The starting design is a nanobody that lies across helices and loops of its target, a metal-binding protein from Halobacteriales.

Target: MRKQELLHVHGLLAQVRRFCGERLDEEIDAPGYEKLQLRPNAIHVSKQRHEAAVFALASALSGSGEEPSSSGSTETTGEIRAD

Starting nanobody: EVQLVESGGGLVQAGGSLRLSCAASGFTVSDERMYWYRQAPGKEREWVAAIKRRGKTLYADSVKGRFTISRDNSKNTVYLQMNSLKPEDTAVYYCNVGLYDDYIYRNSYWGQGTQVTVSS

Numbering runs sequentially along each chain, not by an antibody scheme. The binder's R33 in CDR1 and K52, R53 and R54 in CDR2 gather around the target's acidic D25–E27 loop. CDR3 rests on the helix bearing target A14, Q15 and R18, and on the loop from Q37 to N41. All structures here are modeled, and every effect on binding is a prediction drawn from them. Each variant is made from, and compared with, the best design so far, called the reference.

## R53D+I104L

Binder R53 forms a salt bridge with target D25 and a hydrogen bond to the G21 backbone, while binder I104 rests against target A14, Q15 and R18. Is binding lost with R53D+I104L?

Yes, predicted binding declines, and the variant cannot be placed reliably. An aspartate facing an acidic loop would plausibly be repelled, though the leucine may contribute too.

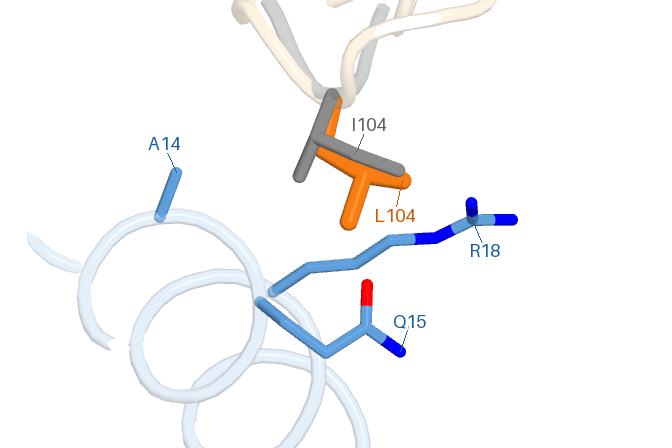
I104L beside target A14, Q15 and R18, with the old side chain gray, the new one orange and target residues blue. Each close-up shows one of several predicted models, with close polar atoms joined by dashes; the text counts only contacts that most of the models share.

## I104N

Binder I104 presents a branched hydrocarbon to target A14, Q15 and R18. Should I104N go into the affinity-maturation round?

Yes; it is predicted to boost binding greatly. Asparagine keeps those neighbors and hydrogen-bonds to R18. As the pose shifts, the backbone of binder D101 also bonds to R18, and binder Y105 reaches target Y33 and P40. A compact, polar residue probably lets CDR3 settle better against this helix. This variant becomes the reference.

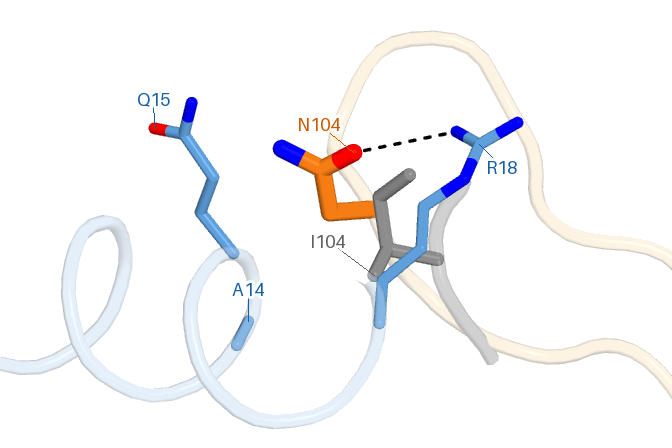
I104N with target A14, Q15 and R18.

## Y105W

Binder Y105 lies against target Y33, L38, R39 and P40. Should Y105W be considered a downgrade from the reference?

No, in the model it is essentially a lateral move. The larger ring gains target E34 and Q37 but leaves P40, and binder N104 stops packing against R18. The gains and losses may cancel, and tyrosine stays.

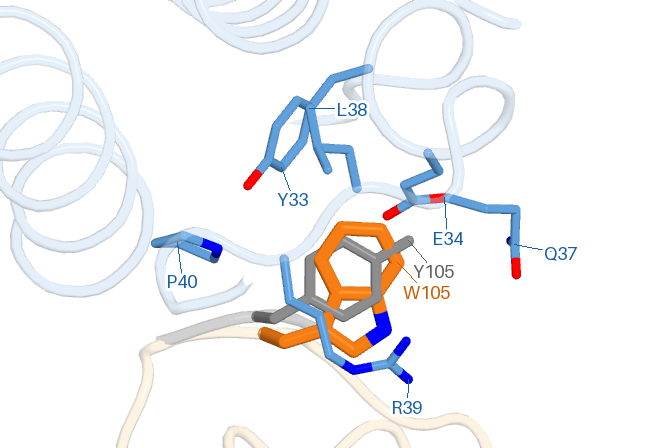
Y105W with target Y33, E34, Q37, L38, R39 and P40.

## Y35G+N104Q

Binder Y35 only grazes target E27, while binder N104 contacts target A14, Q15 and R18. Suppose we need a binder at least as good as the reference. Does Y35G+N104Q clear that bar?

No, it is predicted to fall far short. Glutamine still hydrogen-bonds to R18 but no longer packs against it, and binder D101 loses its backbone bond there. Glycine makes no lasting contact. The longer amide may displace CDR3, or removing the ring may destabilize the nanobody.

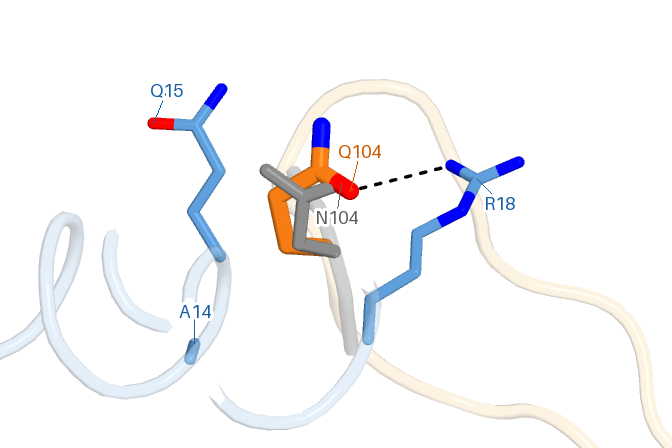
N104Q with target A14, Q15 and R18.

## L58I+Y105F

Binder L58 has no lasting target contact in the reference, and binder Y105 sits among target Y33, L38, R39 and P40. If the binder carried L58I+Y105F, would binding get stronger?

No, computed binding stays about the same. Isoleucine also stays clear of the target, and phenylalanine trades P40 for Q37. The ring at 105 seems to matter more than its hydroxyl. The reference is unchanged.

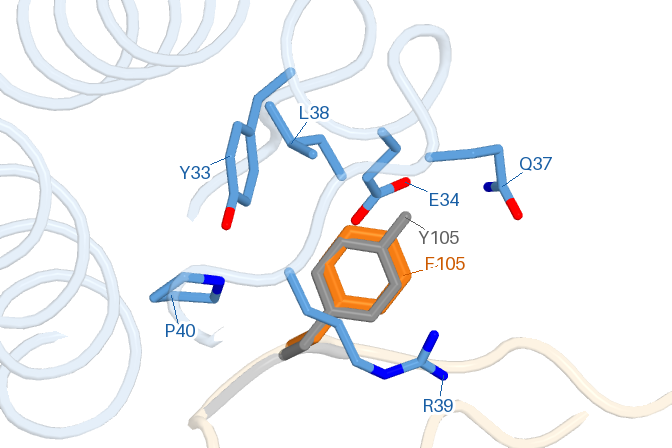
Y105F with target Y33, E34, Q37, L38, R39 and P40.

## R106I

Binder R106 leans on target E27 and forms a salt bridge with it. What verdict would you give R106I?

Unfavorable; predicted binding goes down. Isoleucine only brushes target R17 and E34. It has neither the reach nor the charge to pair with E27, which likely explains the decline.

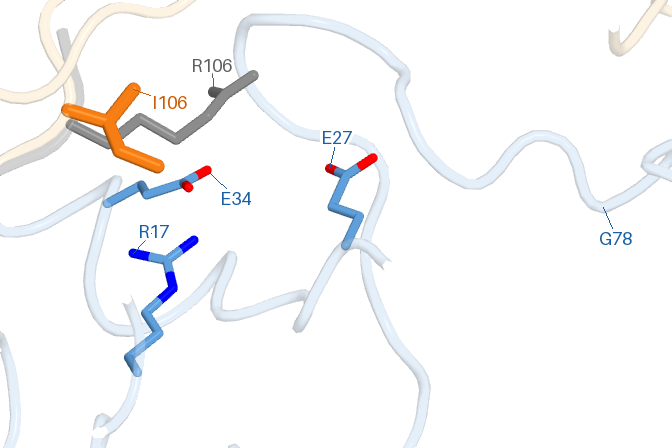
R106I with target R17, E27, E34 and G78.

## R33S+G98A

Binder R33 hydrogen-bonds to the backbone of target D25 and rests on E26. Binder G98 has no stable contact. Is binding lost with R33S+G98A?

No, the model suggests it is preserved. Serine scarcely reaches D25, alanine makes no lasting contact, and binder K52 loses its salt bridge to E26. Arginine appears dispensable at 33 despite its acidic surroundings, but with no gain the reference stays.

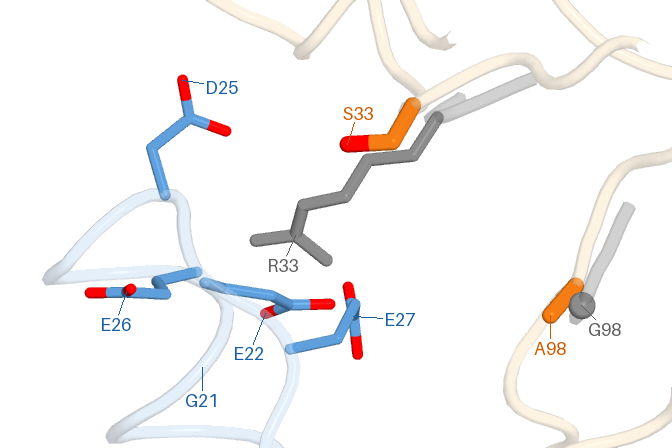
R33S+G98A with target G21, E22, D25, E26 and E27.

## D101N

Binder D101 pairs its charge with target R39 and bonds to target R18 through its backbone. Should D101N go into the affinity-maturation round?

No; it is expected to undermine binding. The backbone bond survives, but the salt bridge disappears. Since asparagine is nearly the same shape as aspartate, the missing charge is the likely cause.

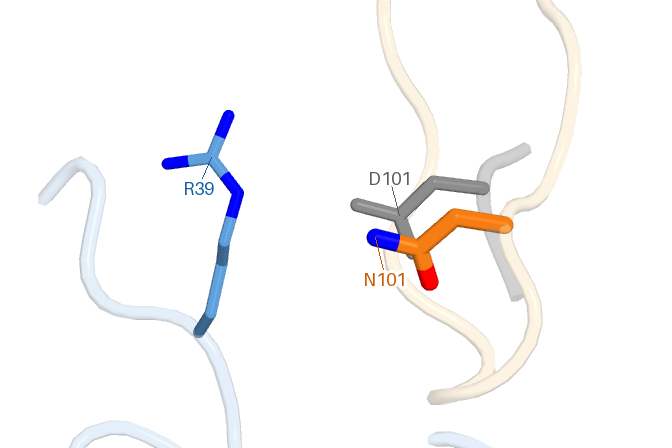
D101N with target R39.

## K52I+Y105F

Binder K52 lies against target D25 and forms a salt bridge with E26, while binder Y105 covers target Y33, L38, R39 and P40. Is K52I+Y105F a downgrade?

Yes, a predicted downgrade. Isoleucine keeps the D25 contact but cannot pair with E26, and phenylalanine again swaps P40 for Q37. Because Y105F was tolerated alongside L58I, suspicion falls on losing the lysine.

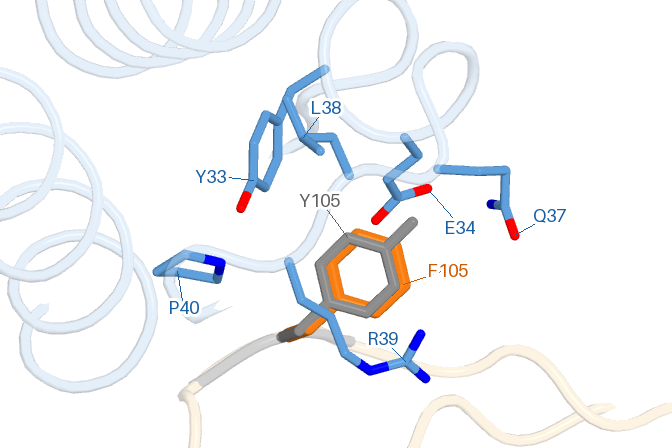
Y105F with target Y33, E34, Q37, L38, R39 and P40.

## Y59D+D101E

Binder Y59 has no persistent target contact, whereas binder D101 engages target R18 and R39. Does Y59D+D101E at least match the reference?

No, modeled binding falls well short. Glutamate keeps the charge yet hardly meets either arginine, and D59 stays off the target. Binder Y105 also loses target Y33 and P40, and binder R106 stops packing against E27. The extra methylene may unsettle CDR3, although Y59D could share the blame.

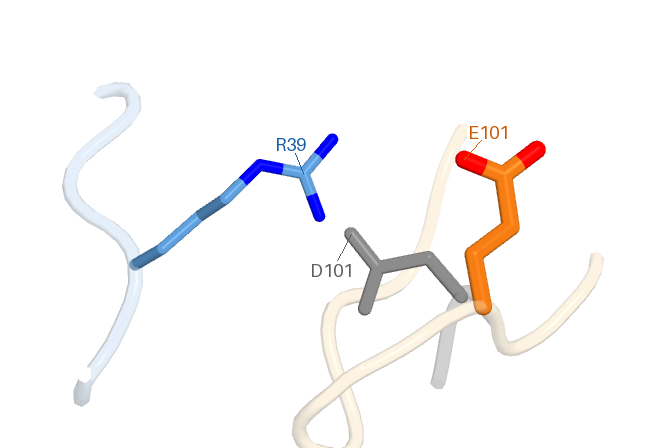
D101E with target R39.

## Y100E

Binder Y100 rests against target R18 and hydrogen-bonds to target E27. Would Y100E strengthen binding?

No, it is predicted to weaken it sharply, and no dependable pose emerges. Glutamate might look like a partner for R18, but it removes the ring and would bring negative charge near target E22 and E27. Either could account for the loss.

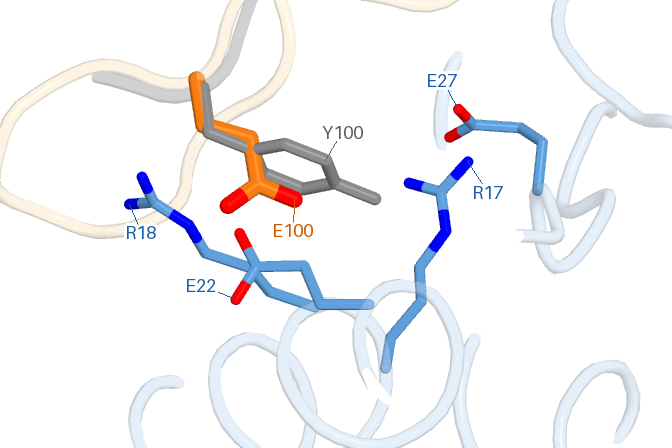
Y100E laid onto the earlier design's pose, with target R17, R18, E22 and E27.

## Y35R+Y105W

Binder Y35 just skims target E27, and binder Y105 contacts target Y33, L38, R39 and P40. What verdict does Y35R+Y105W deserve?

Favorable; computed binding goes up. R35 forms a salt bridge with target D29, and tryptophan spreads over Y33, E34 and Q37–R39. Binder R53 gains bonds to G21 and E27, and binder R106 pairs with D29. Y105W alone was neutral, so the added positive charge probably helps, perhaps together with the larger ring. Both mutations enter the reference.

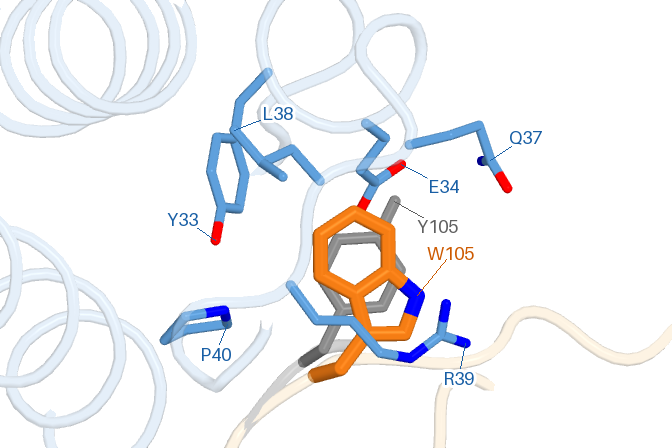
Y105W with target Y33, E34, Q37, L38, R39 and P40.

## K52H+N104V

Binder K52 now rests on target D25 and bonds to its backbone. Binder N104 touches target A14 and Q15 and hydrogen-bonds to R18. Is binding lost with K52H+N104V?

Yes, predicted binding declines steeply. Histidine barely reaches D25, and valine packs against all three helix residues without the hydrogen bond. Shortening the lysine and restoring a branched hydrocarbon at 104 could both hurt, but their shares cannot be separated.

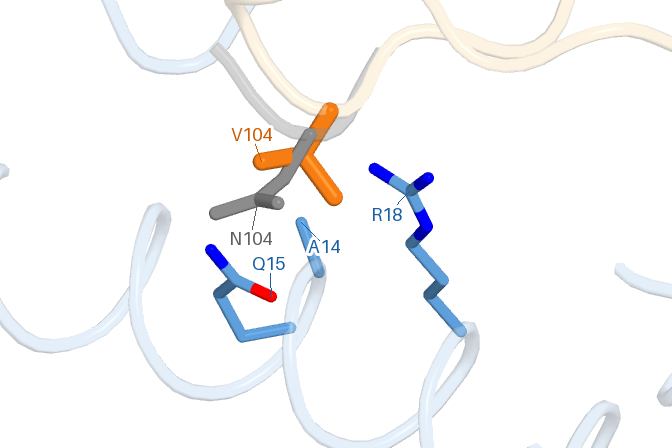
N104V with target A14, Q15 and R18.

## R33I+R35Y

Binder R33 bonds to the backbone of target D25 and lies against E27, while binder R35 pairs with target D29. Should R33I+R35Y go into the affinity-maturation round?

Yes; it seems to boost predicted binding. Isoleucine packs against E26, the restored tyrosine hydrogen-bonds to E27, and binder R53 settles onto D25, although several polar contacts elsewhere disappear. This variant differs from the earlier Y105W variant only by R33I, which points to isoleucine, perhaps fitting against the hydrocarbon portion of E26. It becomes the reference.

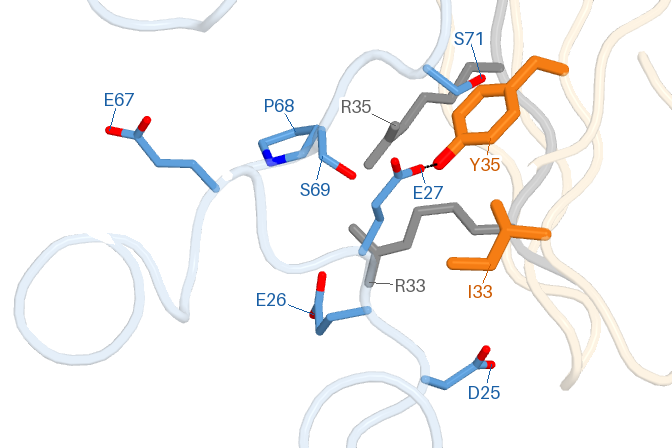
R33I+R35Y with target D25, E26, E27, E67, P68, S69 and S71.

## I33V+S108I

Binder I33 rests against target E26, and binder S108 has no lasting contact. Would I33V+S108I count as a downgrade?

Yes, the model marks it as one. Valine moves to E27, where binder R106 loses its packing, and I108 stays off the target. Binder K52 and R53 regain bonds to D25 and E27, so the contacts do not clearly explain the decline.

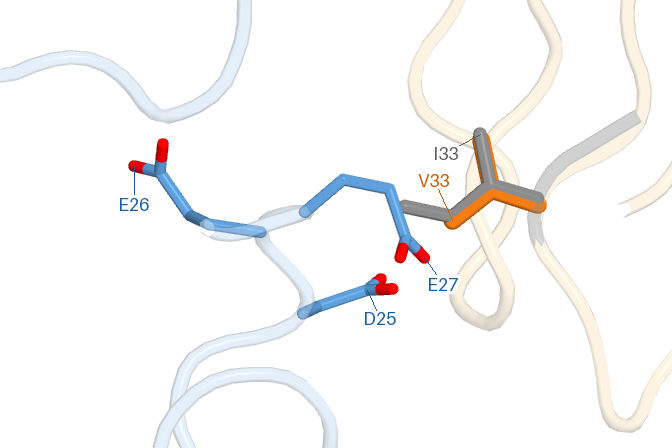
I33V with target D25, E26 and E27.

## N104G+W105Y

Binder N104 touches target A14 and Q15 and bonds to R18, while binder W105 covers target Y33 and Q37–R39. Is N104G+W105Y at least as good as the reference?

Yes, it roughly matches it in predicted binding. Glycine only grazes A14 and Q15, tyrosine lies on L38–P40, and the backbone of binder D102 gains a hydrogen bond to target Q15. A more flexible loop may compensate, so the bond from 104 to R18 appears replaceable. The reference holds.

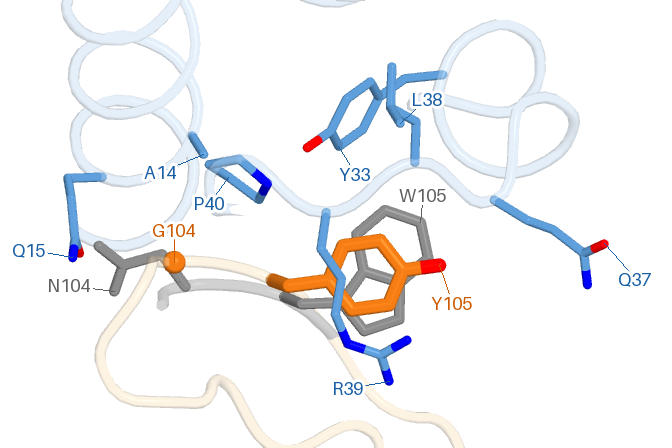
N104G+W105Y with target A14, Q15, Y33, Q37, L38, R39 and P40.

## E32N

Binder E32, in CDR1, makes no stable contact with the target. If the binder carried E32N, would binding get stronger?

No, it is expected to stay about the same. Asparagine makes no stable contact either, so the charge here probably matters little. The mutation is not kept.

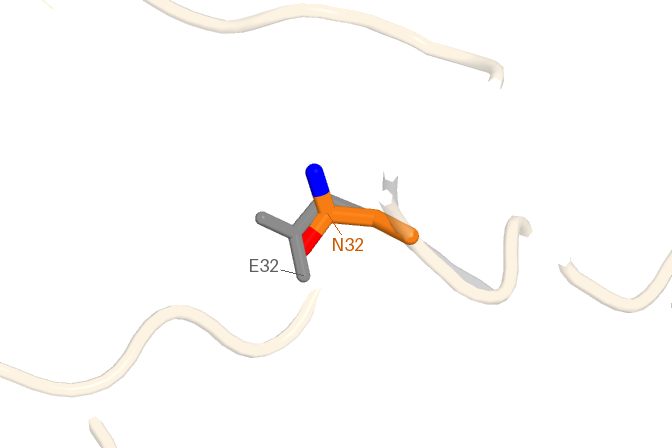
E32N, with no target residue close enough to be drawn.

## I33V+N96L

Binder I33 lies against target E26, while binder N96, at the base of CDR3, has no lasting contact. What verdict would you give I33V+N96L?

Unfavorable; predicted binding drops sharply. Valine again shifts to E27, leucine stays away from the target, and binder R106 gains a salt bridge with E34. These contacts do not account for so large a loss. Valine may fit less well, or leucine may disturb the support for CDR3.

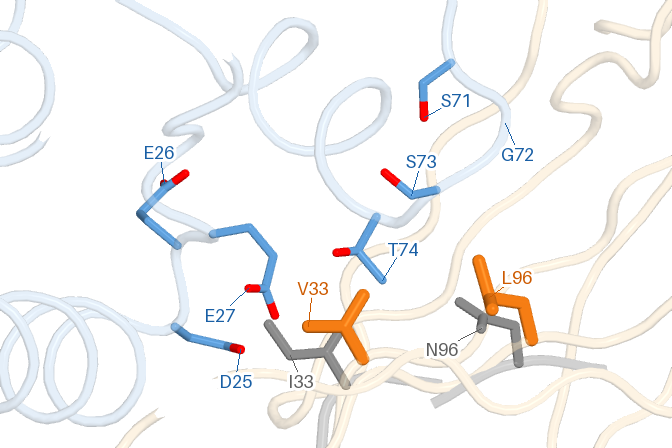
I33V+N96L with target D25, E26, E27, S71, G72, S73 and T74.

## The resulting design

The best design overall carries R33I+I104N+Y105W. Its interface is modeled with confidence, and its predicted binding is far better than that of the start.

Final nanobody: EVQLVESGGGLVQAGGSLRLSCAASGFTVSDEIMYWYRQAPGKEREWVAAIKRRGKTLYADSVKGRFTISRDNSKNTVYLQMNSLKPEDTAVYYCNVGLYDDYNWRNSYWGQGTQVTVSS

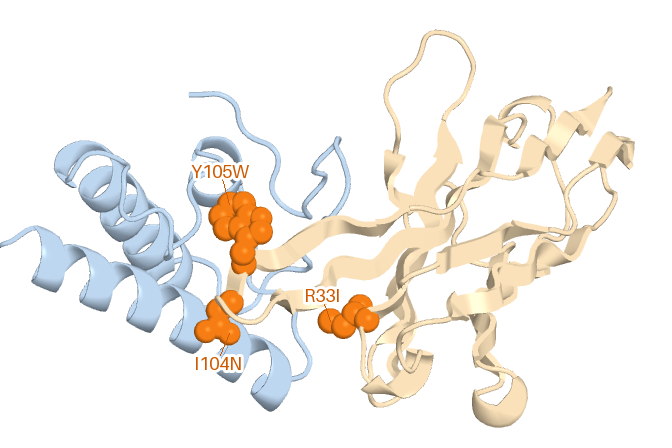
The whole final complex, with the target pale blue, the binder pale orange and side chains that differ from the start as orange spheres.

Around the target's acidic D25–E27 loop, the predictions favor long, positive side chains at binder positions 52, 53 and 106, with R54, never varied, bonding to the target backbone. Not every neighbor needs a charge: isoleucine at 33 with tyrosine at 35 does best.

Against the helix bearing target R18, they favor tyrosine at binder 100, aspartate at 101 and a compact residue at 104. Asparagine there gives the largest single gain, and glycine is tolerated alongside Y105. Binder 105 suits an aromatic ring against target Y33 and Q37–R39, with little to choose among the three tried.

The predictions argue against glutamate at binder 100, neutralizing 101 and replacing R106 with a hydrocarbon. Paired mutations add less certain warnings against an acid at 53, a longer acid at 101, losing K52, valine at 33, and glutamine or branched hydrocarbons at 104.